Designing a minibinder against NusA

A methionine on an α-helix, with isoleucine and leucine side chains nearby and lysines around the rim, marked the binding site on the probable transcription termination protein NusA from Candidatus Woesearchaeota. The binder was a helical protein of 69 residues. All structures, and all verdicts on whether binding rose, fell or held steady, came from computation rather than measurement.

Target sequence: MAAKIKLDIETMKCISLFGKITKVTAKDCFKQDKKLIFIVDEGKAGMAVGKKGANIKKLEKLLNKKVKIIEQSDDLIEFVKNVIYPLKAKEISENEGIVTIVPIDNKTRGYLIGREASNLRNYEEVVKRYFDIEELKVSQS

Starting binder: NEEEEALAKIKELQEQMKEATLAGDDERYDALEAEFFKVVEVVKDNEEMMEEIMALFKQVLDLVKAVNQ

Computed backbone of the complex, before any changes:
């Protein structure tokens, strides 16, 4: 019972520009805070980012927004790994709709949670867009 | 009516965008895409038509992806 992904005119324009710059067709695009999230097919993130991030830099200049590119995956655990990249987890598991991220250390735990849990809420929102989960949690390292 | 006429134009533009894609005519494609989005503004508040338009646009994007393979 996945939520319908609704595209509007602005989103369609962003996907069009993304494709022209990266040569990768994004599957989805949405705004989160002050950045744009582009979802790409599995294996396409490297091409989309470009050599030394050149494509992202060009996109950010043209769109006047920060850009994040996330690889799609049909596997929940792998998708969570893609969402939190480049941060690393010791382990990611799911039990009865609760996804738990075990961070590699306390510094990473702090980054995963962010100020006022803002990063964690953002990651959860992205995961919930594609997977029917109850909650995303970050445990002790 | 105006919205139905706009939808018909959008469908025409979408076909031309596919033709331009197959021809590799990037300049024509860009001009058609600009016109496409202008006409879409006429129906942007019509939820049913917007769902159809998004599907049409997705078809173009899939074709662009296929041509770039």
């Amino acid at each position: 019972m996945a939520a319908k992904i609704k595209l509007d005119i602005e989103t369609m324009k962003c996907i069009s520009l993304f494709g022209k710059i990266t040569k990768v067709t994004a599957k989805d695009c949405f705004k989160q805070d002050k950045k744009l999230i582009f979802i790409v097919d599995e294996g396409k993130a490297g091409m989309a980012v470009g050599k030394k991030g050149a494509n992202i830099k060009k996109l950010e200049k043209l769109l006047n927004k920060k850009v994040k590119i996330i690889e799609q995956s049909d596997d929940l655990i792998e998708f969570v790994k893609n969402v939190i990249y480049p941060l690393k987890a010791k382990e990611i598991s799911e039990n009865e709709g609760i996804v738990t991220i075990v961070p590699i250390d306390n510094k990473t735990r702090g980054y995963l949670i962010g100020r006022e849990a803002s990063n964690l809420r953002n990651y959860e929102e992205v995961v919930k867009r594609y997977f029917d989960i109850e909650e995303l949690k970050v445990s002790q390292s | 009516n105006e919205e139905e006429e706009a939808l018909a134009k959008i469908k025409e533009l979408q076909e031309q965008m596919k033709e331009a894609t197959l021809a590799g005519d990037d300049e024509r494609y860009d001009a058609l895409e600009a016109e496409f989005f202008k006409v879409v503004e006429v129906v942007k508040d019509n939820e049913e038509m917007m769902e159809e338009i998004m599907a049409l646009f997705k078809q173009v994007l899939d074709l662009v992806k296929a041509v770039n393979q």

Below, residues numbered under 30 belong to the target, and the rest belong to the binder unless stated otherwise. In the starting model, the binder's second helix laid Phe37 against target Met12 and Lys13, and Val40 and Glu41 against Ile9. Asp30 and Glu33 formed salt bridges with Lys20, and Glu33 also hydrogen-bonded to Ser16. On the third helix, Glu47 paired with Lys6, Met54 met Leu7, Phe57 met Met12, and Lys65 reached Thr25 and the target's Asp41. Each variant was made from the baseline, the best design up to that point, and compared with it.

E41M/M54L was judged likely to be detrimental to binding relative to the baseline. Glu41 had rested against target Ile9, which methionine only grazed. Leu54 kept the contact with Leu7 and added Met12. The looser fit at Ile9 may have been the cost, though a branched leucine could also have suited its position less than the flexible methionine.

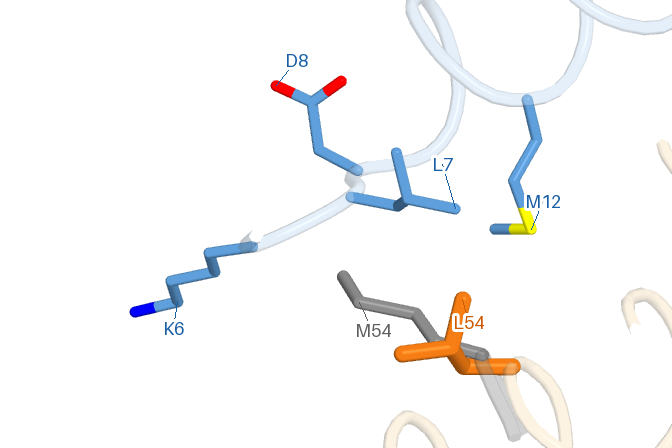
M54L near target Lys6, Leu7, Asp8 and Met12, with the old side chain in gray, the new one in orange and target residues in blue. Throughout, dashed lines are the polar contacts of just the one model drawn; the text counts only contacts that most of the models share.

In silico, the F36H/E41I variant's affinity declined sharply relative to the baseline. Phe36 had lightly touched target Met12 and Glu41 had lain against Ile9, but the variant could not be placed on the target with confidence, so its contacts were unknown. A polar ring and a β-branched side chain might each have unsettled the second helix.

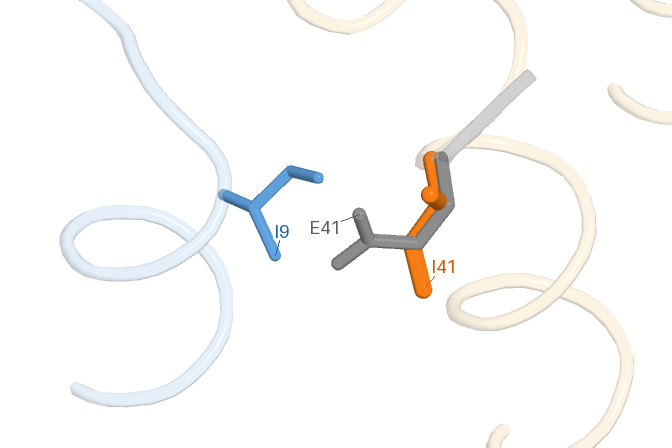
E41I beside target Ile9.

D30E/V40A gave a binder predicted to bind about as strongly as the baseline, and it was not kept. The longer Glu30 preserved the salt bridge with target Lys20 and also lay along its side chain. Ala40 still reached Ile9, and Met50 joined it there, perhaps making up for the lost bulk.

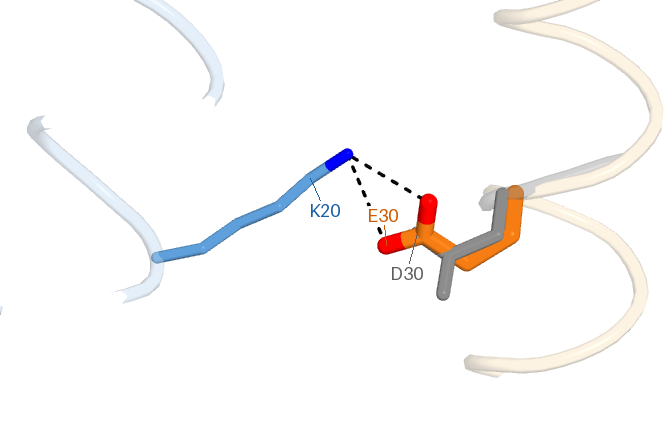
D30E beside target Lys20.

According to the prediction, the F36M/F37Y variant bound the target worse than the baseline. Met36 skimmed Met12 as phenylalanine had, while Tyr37 added Ile9 to its contacts with Met12 and Lys13. The binder shifted, bringing Val40 to Met12, Met50 to Asp8 and Glu51 to Leu7, but separating Lys65 from the target's Asp41. The new contacts apparently did not compensate for the changed seating.

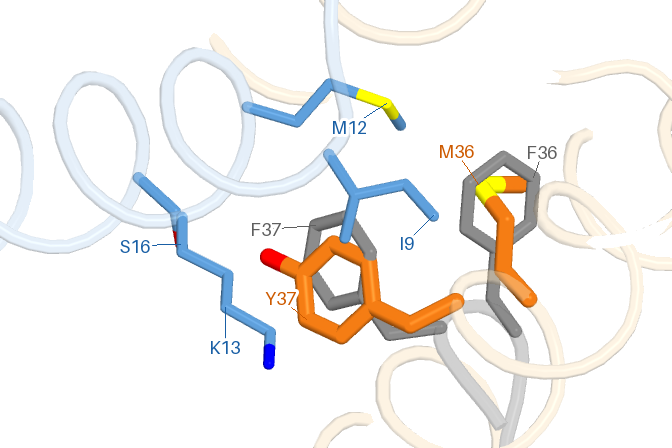
F37Y and F36M near target Ile9, Met12, Lys13 and Ser16.

Swapped into the baseline, E41Q/E51T left predicted binding about the same and was not kept. Gln41 leaned on target Ile9 as glutamate had, suggesting that the side chain's shape counted for more than its charge. Neither residue at position 51 held a lasting contact with the target, while Leu61 picked up Thr25.

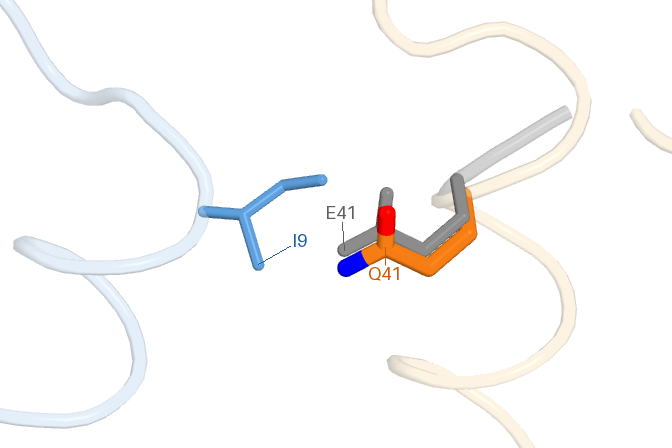
E41Q beside target Ile9.

E47Q/K65Q was judged likely to benefit binding and became the baseline. Both replacements, at opposite ends of the third helix, gave up salt bridges. Gln47 stayed alongside target Lys6 and hydrogen-bonded to the backbone of Leu7. Gln65 left Thr25 and the target's Asp41 for Lys23. Met50 also settled against Leu7 and Asp8, and Glu51 against Leu7. Exposed salt bridges often contribute little because water competes for the charges, so a backbone hydrogen bond and closer packing may have been worth more.

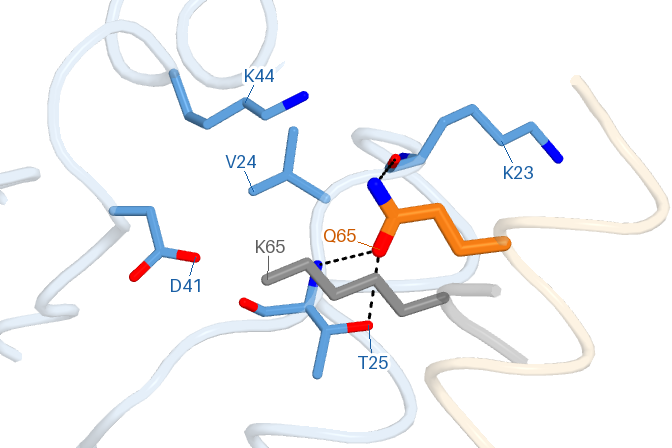
K65Q among the target's Lys23, Val24, Thr25, Asp41 and Lys44.

In silico, the M54L/L61I variant's affinity fell below the baseline's. Met54 had by now spanned target Leu7, Met12 and Ile15, whereas leucine reached only Leu7. Leu61 had covered Ile15, Ser16 and Thr25, whereas isoleucine kept only Thr25. Both replacements withdrew from Ile15, suggesting that reach and shape mattered even among similarly hydrophobic side chains.

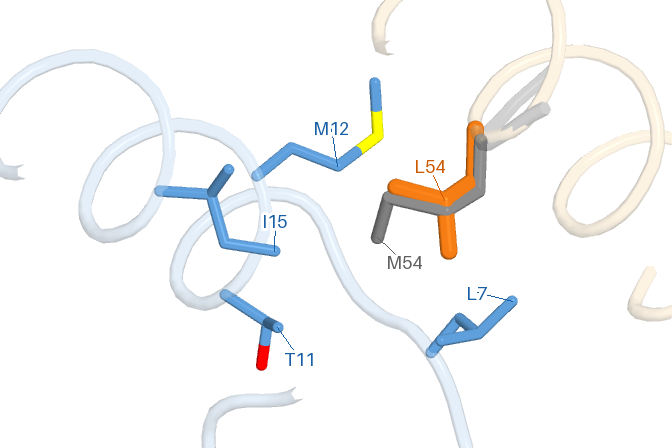
M54L near target Leu7, Thr11, Met12 and Ile15.

F37Y/Q69F was computed to bind about as strongly as the baseline, which stayed in place. Tyr37 matched the contacts of phenylalanine with target Ile9, Met12 and Lys13. At the binder's C-terminus, Phe69 rested on Lys23, which glutamine had only brushed. Val40 gained Met12, and Met54 exchanged Ile15 for Thr11. Tyrosine thus seemed tolerable, which cast suspicion on F36M in the earlier F36M/F37Y variant.

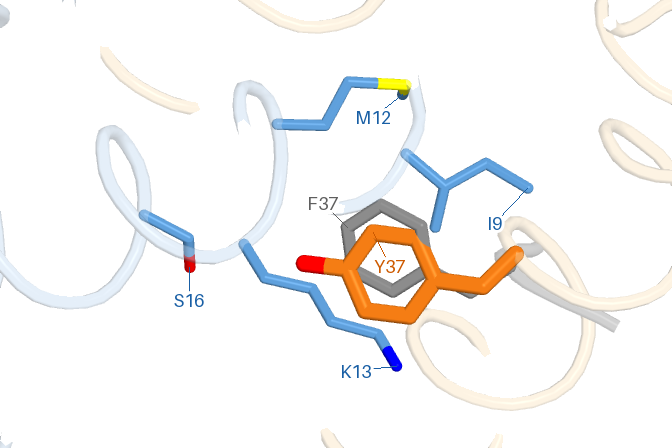
F37Y near target Ile9, Met12, Lys13 and Ser16.

According to the prediction, E41L/M50F bound worse than the baseline. Leu41 remained against target Ile9, and Phe50 extended the methionine's contacts with Leu7 and Asp8 to Ile9 and Met12. However, Gln47 lost its packing against Lys6 and Met54 lost Ile15. The rigid ring may have won its contacts at its neighbors' expense, although Leu41 could equally have been responsible.

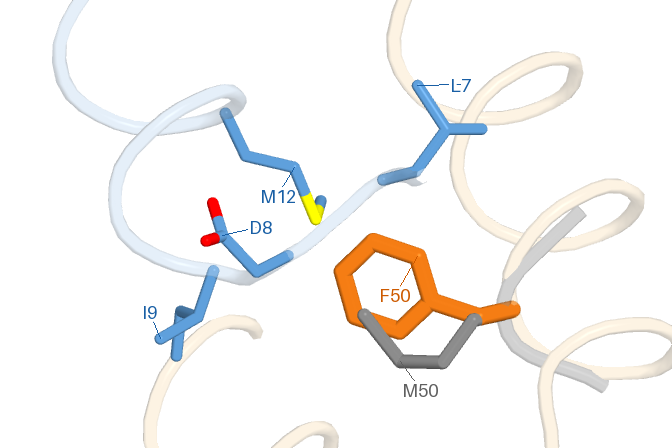
M50F near target Leu7, Asp8, Ile9 and Met12.

Introduced into the baseline, D30N/K58I boosted predicted binding and was carried forward. Asn30 gave up the salt bridge with target Lys20 and retained only a glancing contact. Lys58 had hydrogen-bonded to the backbone of Lys27, while Ile58 lay against Thr25, and Asp62 gained a salt bridge with Lys27. Removing a positive charge beside that lysine plausibly helped the new pair form, though the contribution of each replacement was not separated.

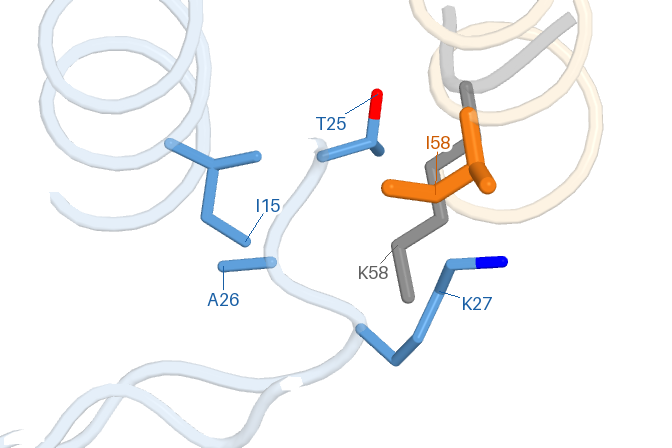
K58I near target Ile15, Thr25, Ala26 and Lys27.

Q47P/Q65N was judged likely to harm binding relative to the baseline. Proline, which has no hydrogen-bond donor, lost the bond to the target's Leu7 backbone and the contact with Lys6. The shorter Asn65 stayed by Lys23 but hydrogen-bonded to Thr25, whereas Gln65 had been reaching the backbone of Gly19. Contacts of Phe37 with Ile9 and Met54 with Ile15 disappeared, as did the Asp62 salt bridge to Lys27. The glutamines may therefore have helped seat the whole helix.

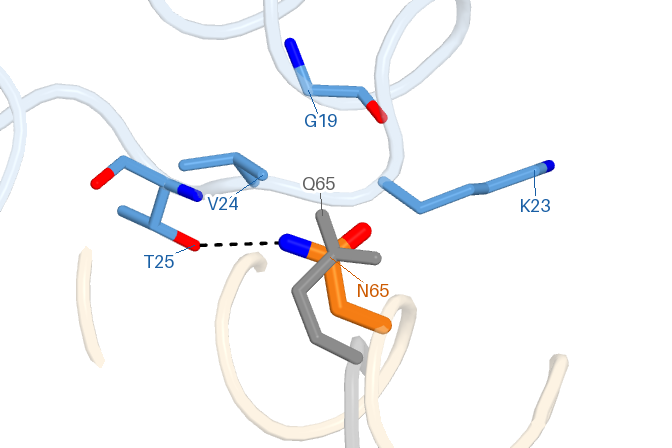
Q65N near target Gly19, Lys23, Val24 and Thr25.

In silico, the I53A/D62E variant's affinity declined relative to the baseline. Ile53 had pressed against target Met12, which alanine could hardly reach. Glu62 kept the salt bridge with Lys27 but lost the aspartate's hydrogen bond and packing with Thr25. Val40 gained Met12 and Gln65 bonded to Thr25, but Phe36 left Met12, Phe37 left Ile9 and Gln47 no longer lay against Lys6. Thinner cover over Met12 and an overlong acid were both plausible causes.

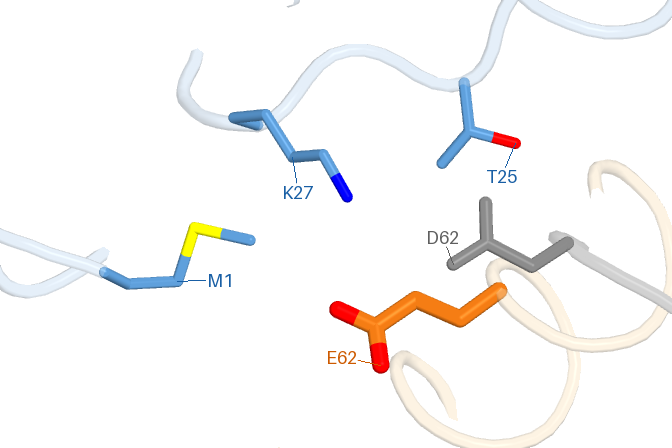
D62E near target Met1, Thr25 and Lys27.

F36R/L61H produced a binder predicted to bind much more weakly than the baseline. Phe36 had lain against target Met12, but arginine found no stable partner. His61 stayed near Ser16 and Thr25 while losing the leucine's contact with Ile15 and its backbone hydrogen bond to Thr25. Lys44 gained Ile9. Both replacements put polar groups where hydrophobic side chains had covered hydrophobic target residues, which probably explained the large drop.

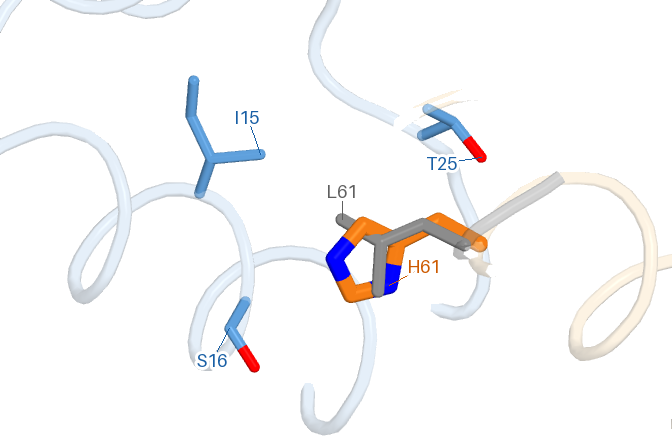
L61H near target Ile15, Ser16 and Thr25.

According to the prediction, E41T/D62Q bound far worse than the baseline. Thr41 still touched target Ile9, but the neutral Gln62 lost the salt bridge with Lys27 and the hydrogen bond to Thr25. Ile58 came away from Thr25, and Gln65 moved there from Gly19 and Lys23. Asp62 seemed to organize this end of the interface, though threonine, a poor helix former, may have added to the loss.

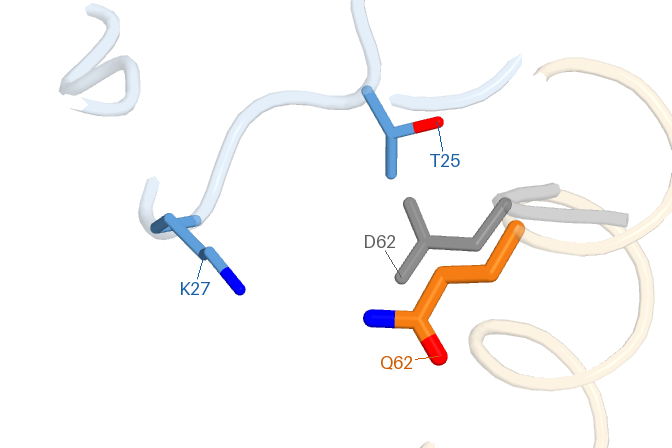
D62Q near target Thr25 and Lys27.

Swapped into the baseline, V40F/L61H severely impaired predicted binding. Phe40 spread from the valine's contact with target Ile9 onto Leu7, Asp8 and Met12. Gln47 lost Lys6 and moved its hydrogen bond from the Leu7 backbone to that of Ile5, and Met50 lost Asp8, which suggested crowding. His61 kept Ser16 and the backbone bond to Thr25 but again left Ile15, now touched by Phe57. A second large drop with L61H implicated histidine without isolating it.

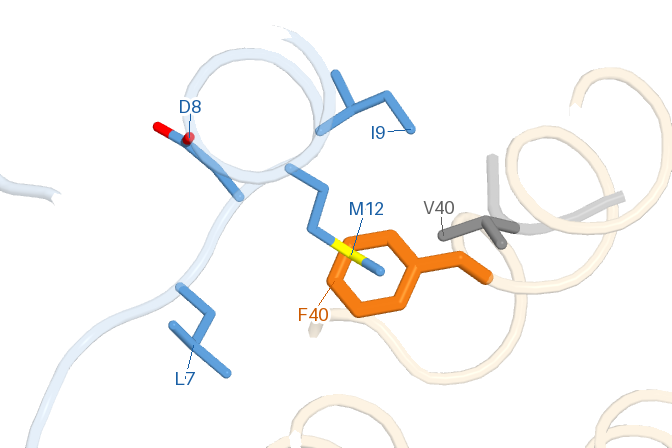
V40F near target Leu7, Asp8, Ile9 and Met12.

M54K/F57L was judged likely to benefit binding and became the baseline. Lys54 gave up the methionine's contact with target Met12 but kept Leu7 and Ile15, and formed a salt bridge with Asp28 despite the like charge of the target's Arg129 nearby. A lysine can supply both a long nonpolar stem and a charged tip, which appeared to suit this spot. The smaller Leu57 kept Met12 and released Ser16. Met50 spread onto Ile9 and Met12 and Lys44 reached Ile9, while Phe36 left Met12 and Phe37 left Ile9, suggesting a resettling around the target helix.

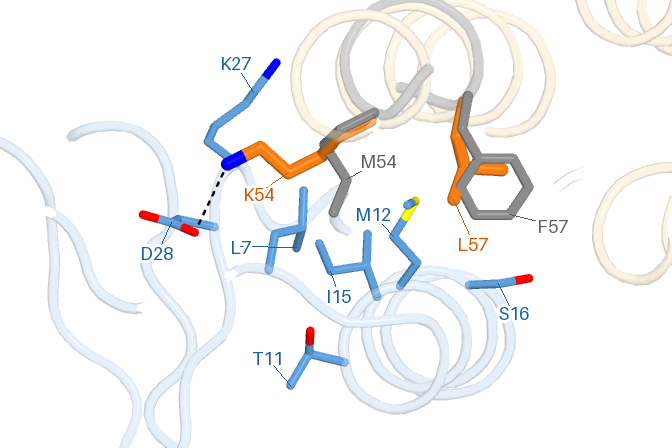
M54K and F57L near target Leu7, Thr11, Met12, Ile15, Ser16, Lys27 and Asp28.

In silico, the E33L/E51T variant's affinity dropped below the baseline's. Leu33 only grazed target Ser16 and could reproduce neither the glutamate's hydrogen bond to it nor the salt bridge with Lys20. Position 51 brushed Leu7 before and after. Met50 lost Ile9 and Met12, and Lys54 lost Ile15. Since E51T had appeared in a neutral variant earlier, E33L was the likelier cause.

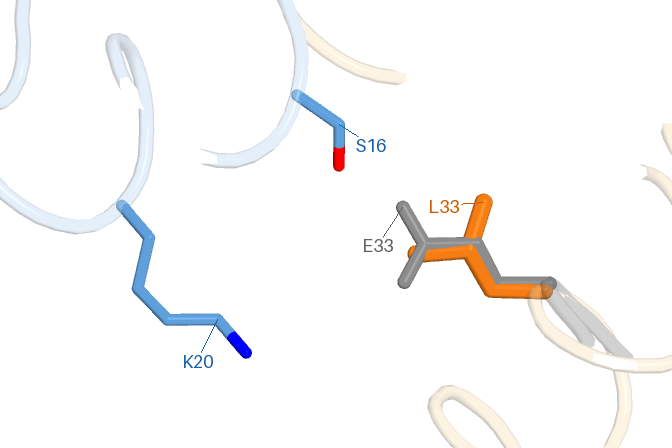
E33L near target Ser16 and Lys20.

N30E/M50I was computed to bind more weakly than the baseline. Glu30 restored a salt bridge with target Lys20, but the shorter, branched Ile50 kept only Asp8, losing Leu7, Ile9 and Met12. Lys44 lost Ile9, and Gln47 lost Lys6 and its backbone hydrogen bond, while Gln65 gained Val24. Glutamate at position 30 had earlier been tolerated, so the lost reach of methionine probably mattered more.

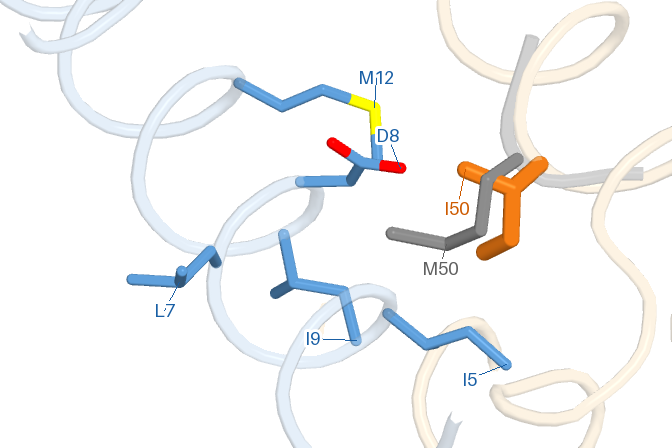
M50I near target Ile5, Leu7, Asp8, Ile9 and Met12.

According to the prediction, I53T/L57F bound far worse than the baseline. Thr53 still touched target Met12, and Phe57 regained Ser16 alongside Met12. The earlier arrangement returned, with Phe36 on Met12 and Phe37 on Ile9, while Lys44 lost Ile9 and Met50 lost Ile9 and Met12. This suggested that the smaller Leu57 had allowed those contacts. Phenylalanine had served in earlier baselines, however, so placing a polar threonine against Met12 may account for much of the drop.

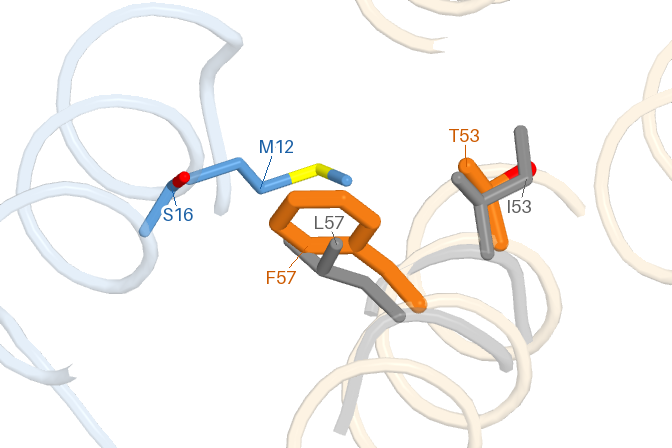
L57F and I53T near target Met12 and Ser16.

The best design overall was D30N/E47Q/M54K/F57L/K58I/K65Q. It had a confidently modelled interface and was predicted to bind far better than the starting binder.

Final binder: NEEEEALAKIKELQEQMKEATLAGDDERYNALEAEFFKVVEVVKDNQEMMEEIKALLIQVLDLVQAVNQ

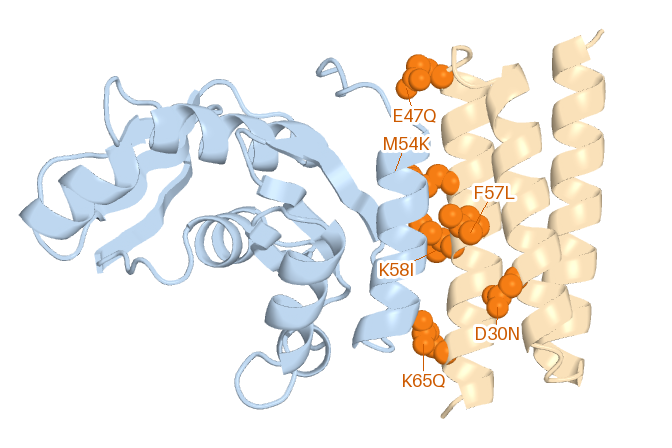
The final complex, with the target in pale blue, the binder in pale orange and side chains that differ from the start as orange spheres.

Replacements were always made in pairs, so preferences at single positions remained inferences. The predictions favored closely fitted hydrophobic cover over target Leu7, Ile9, Met12 and Ile15: an aromatic ring at binder position 37, a small side chain at 40, flexible methionine at 50, isoleucine at 53, and leucines at 57 and 61. They also favored keeping Phe36, and glutamate or glutamine at 41.

Around that core, they favored polar side chains of the right length: Glu33 for target Ser16 and Lys20, Lys54 for Asp28, Asp62 for Thr25 and Lys27 with a nonpolar Ile58 beside it, and glutamines at 47 and 65 for the backbone of Leu7 and Gly19. A salt bridge from position 30 appeared dispensable. The predictions disfavored variants with polar residues at 36, 53 or 61, large rings at 40 or 50, proline at 47, or branched hydrophobic residues in place of the long side chains at 41, 50 and 54.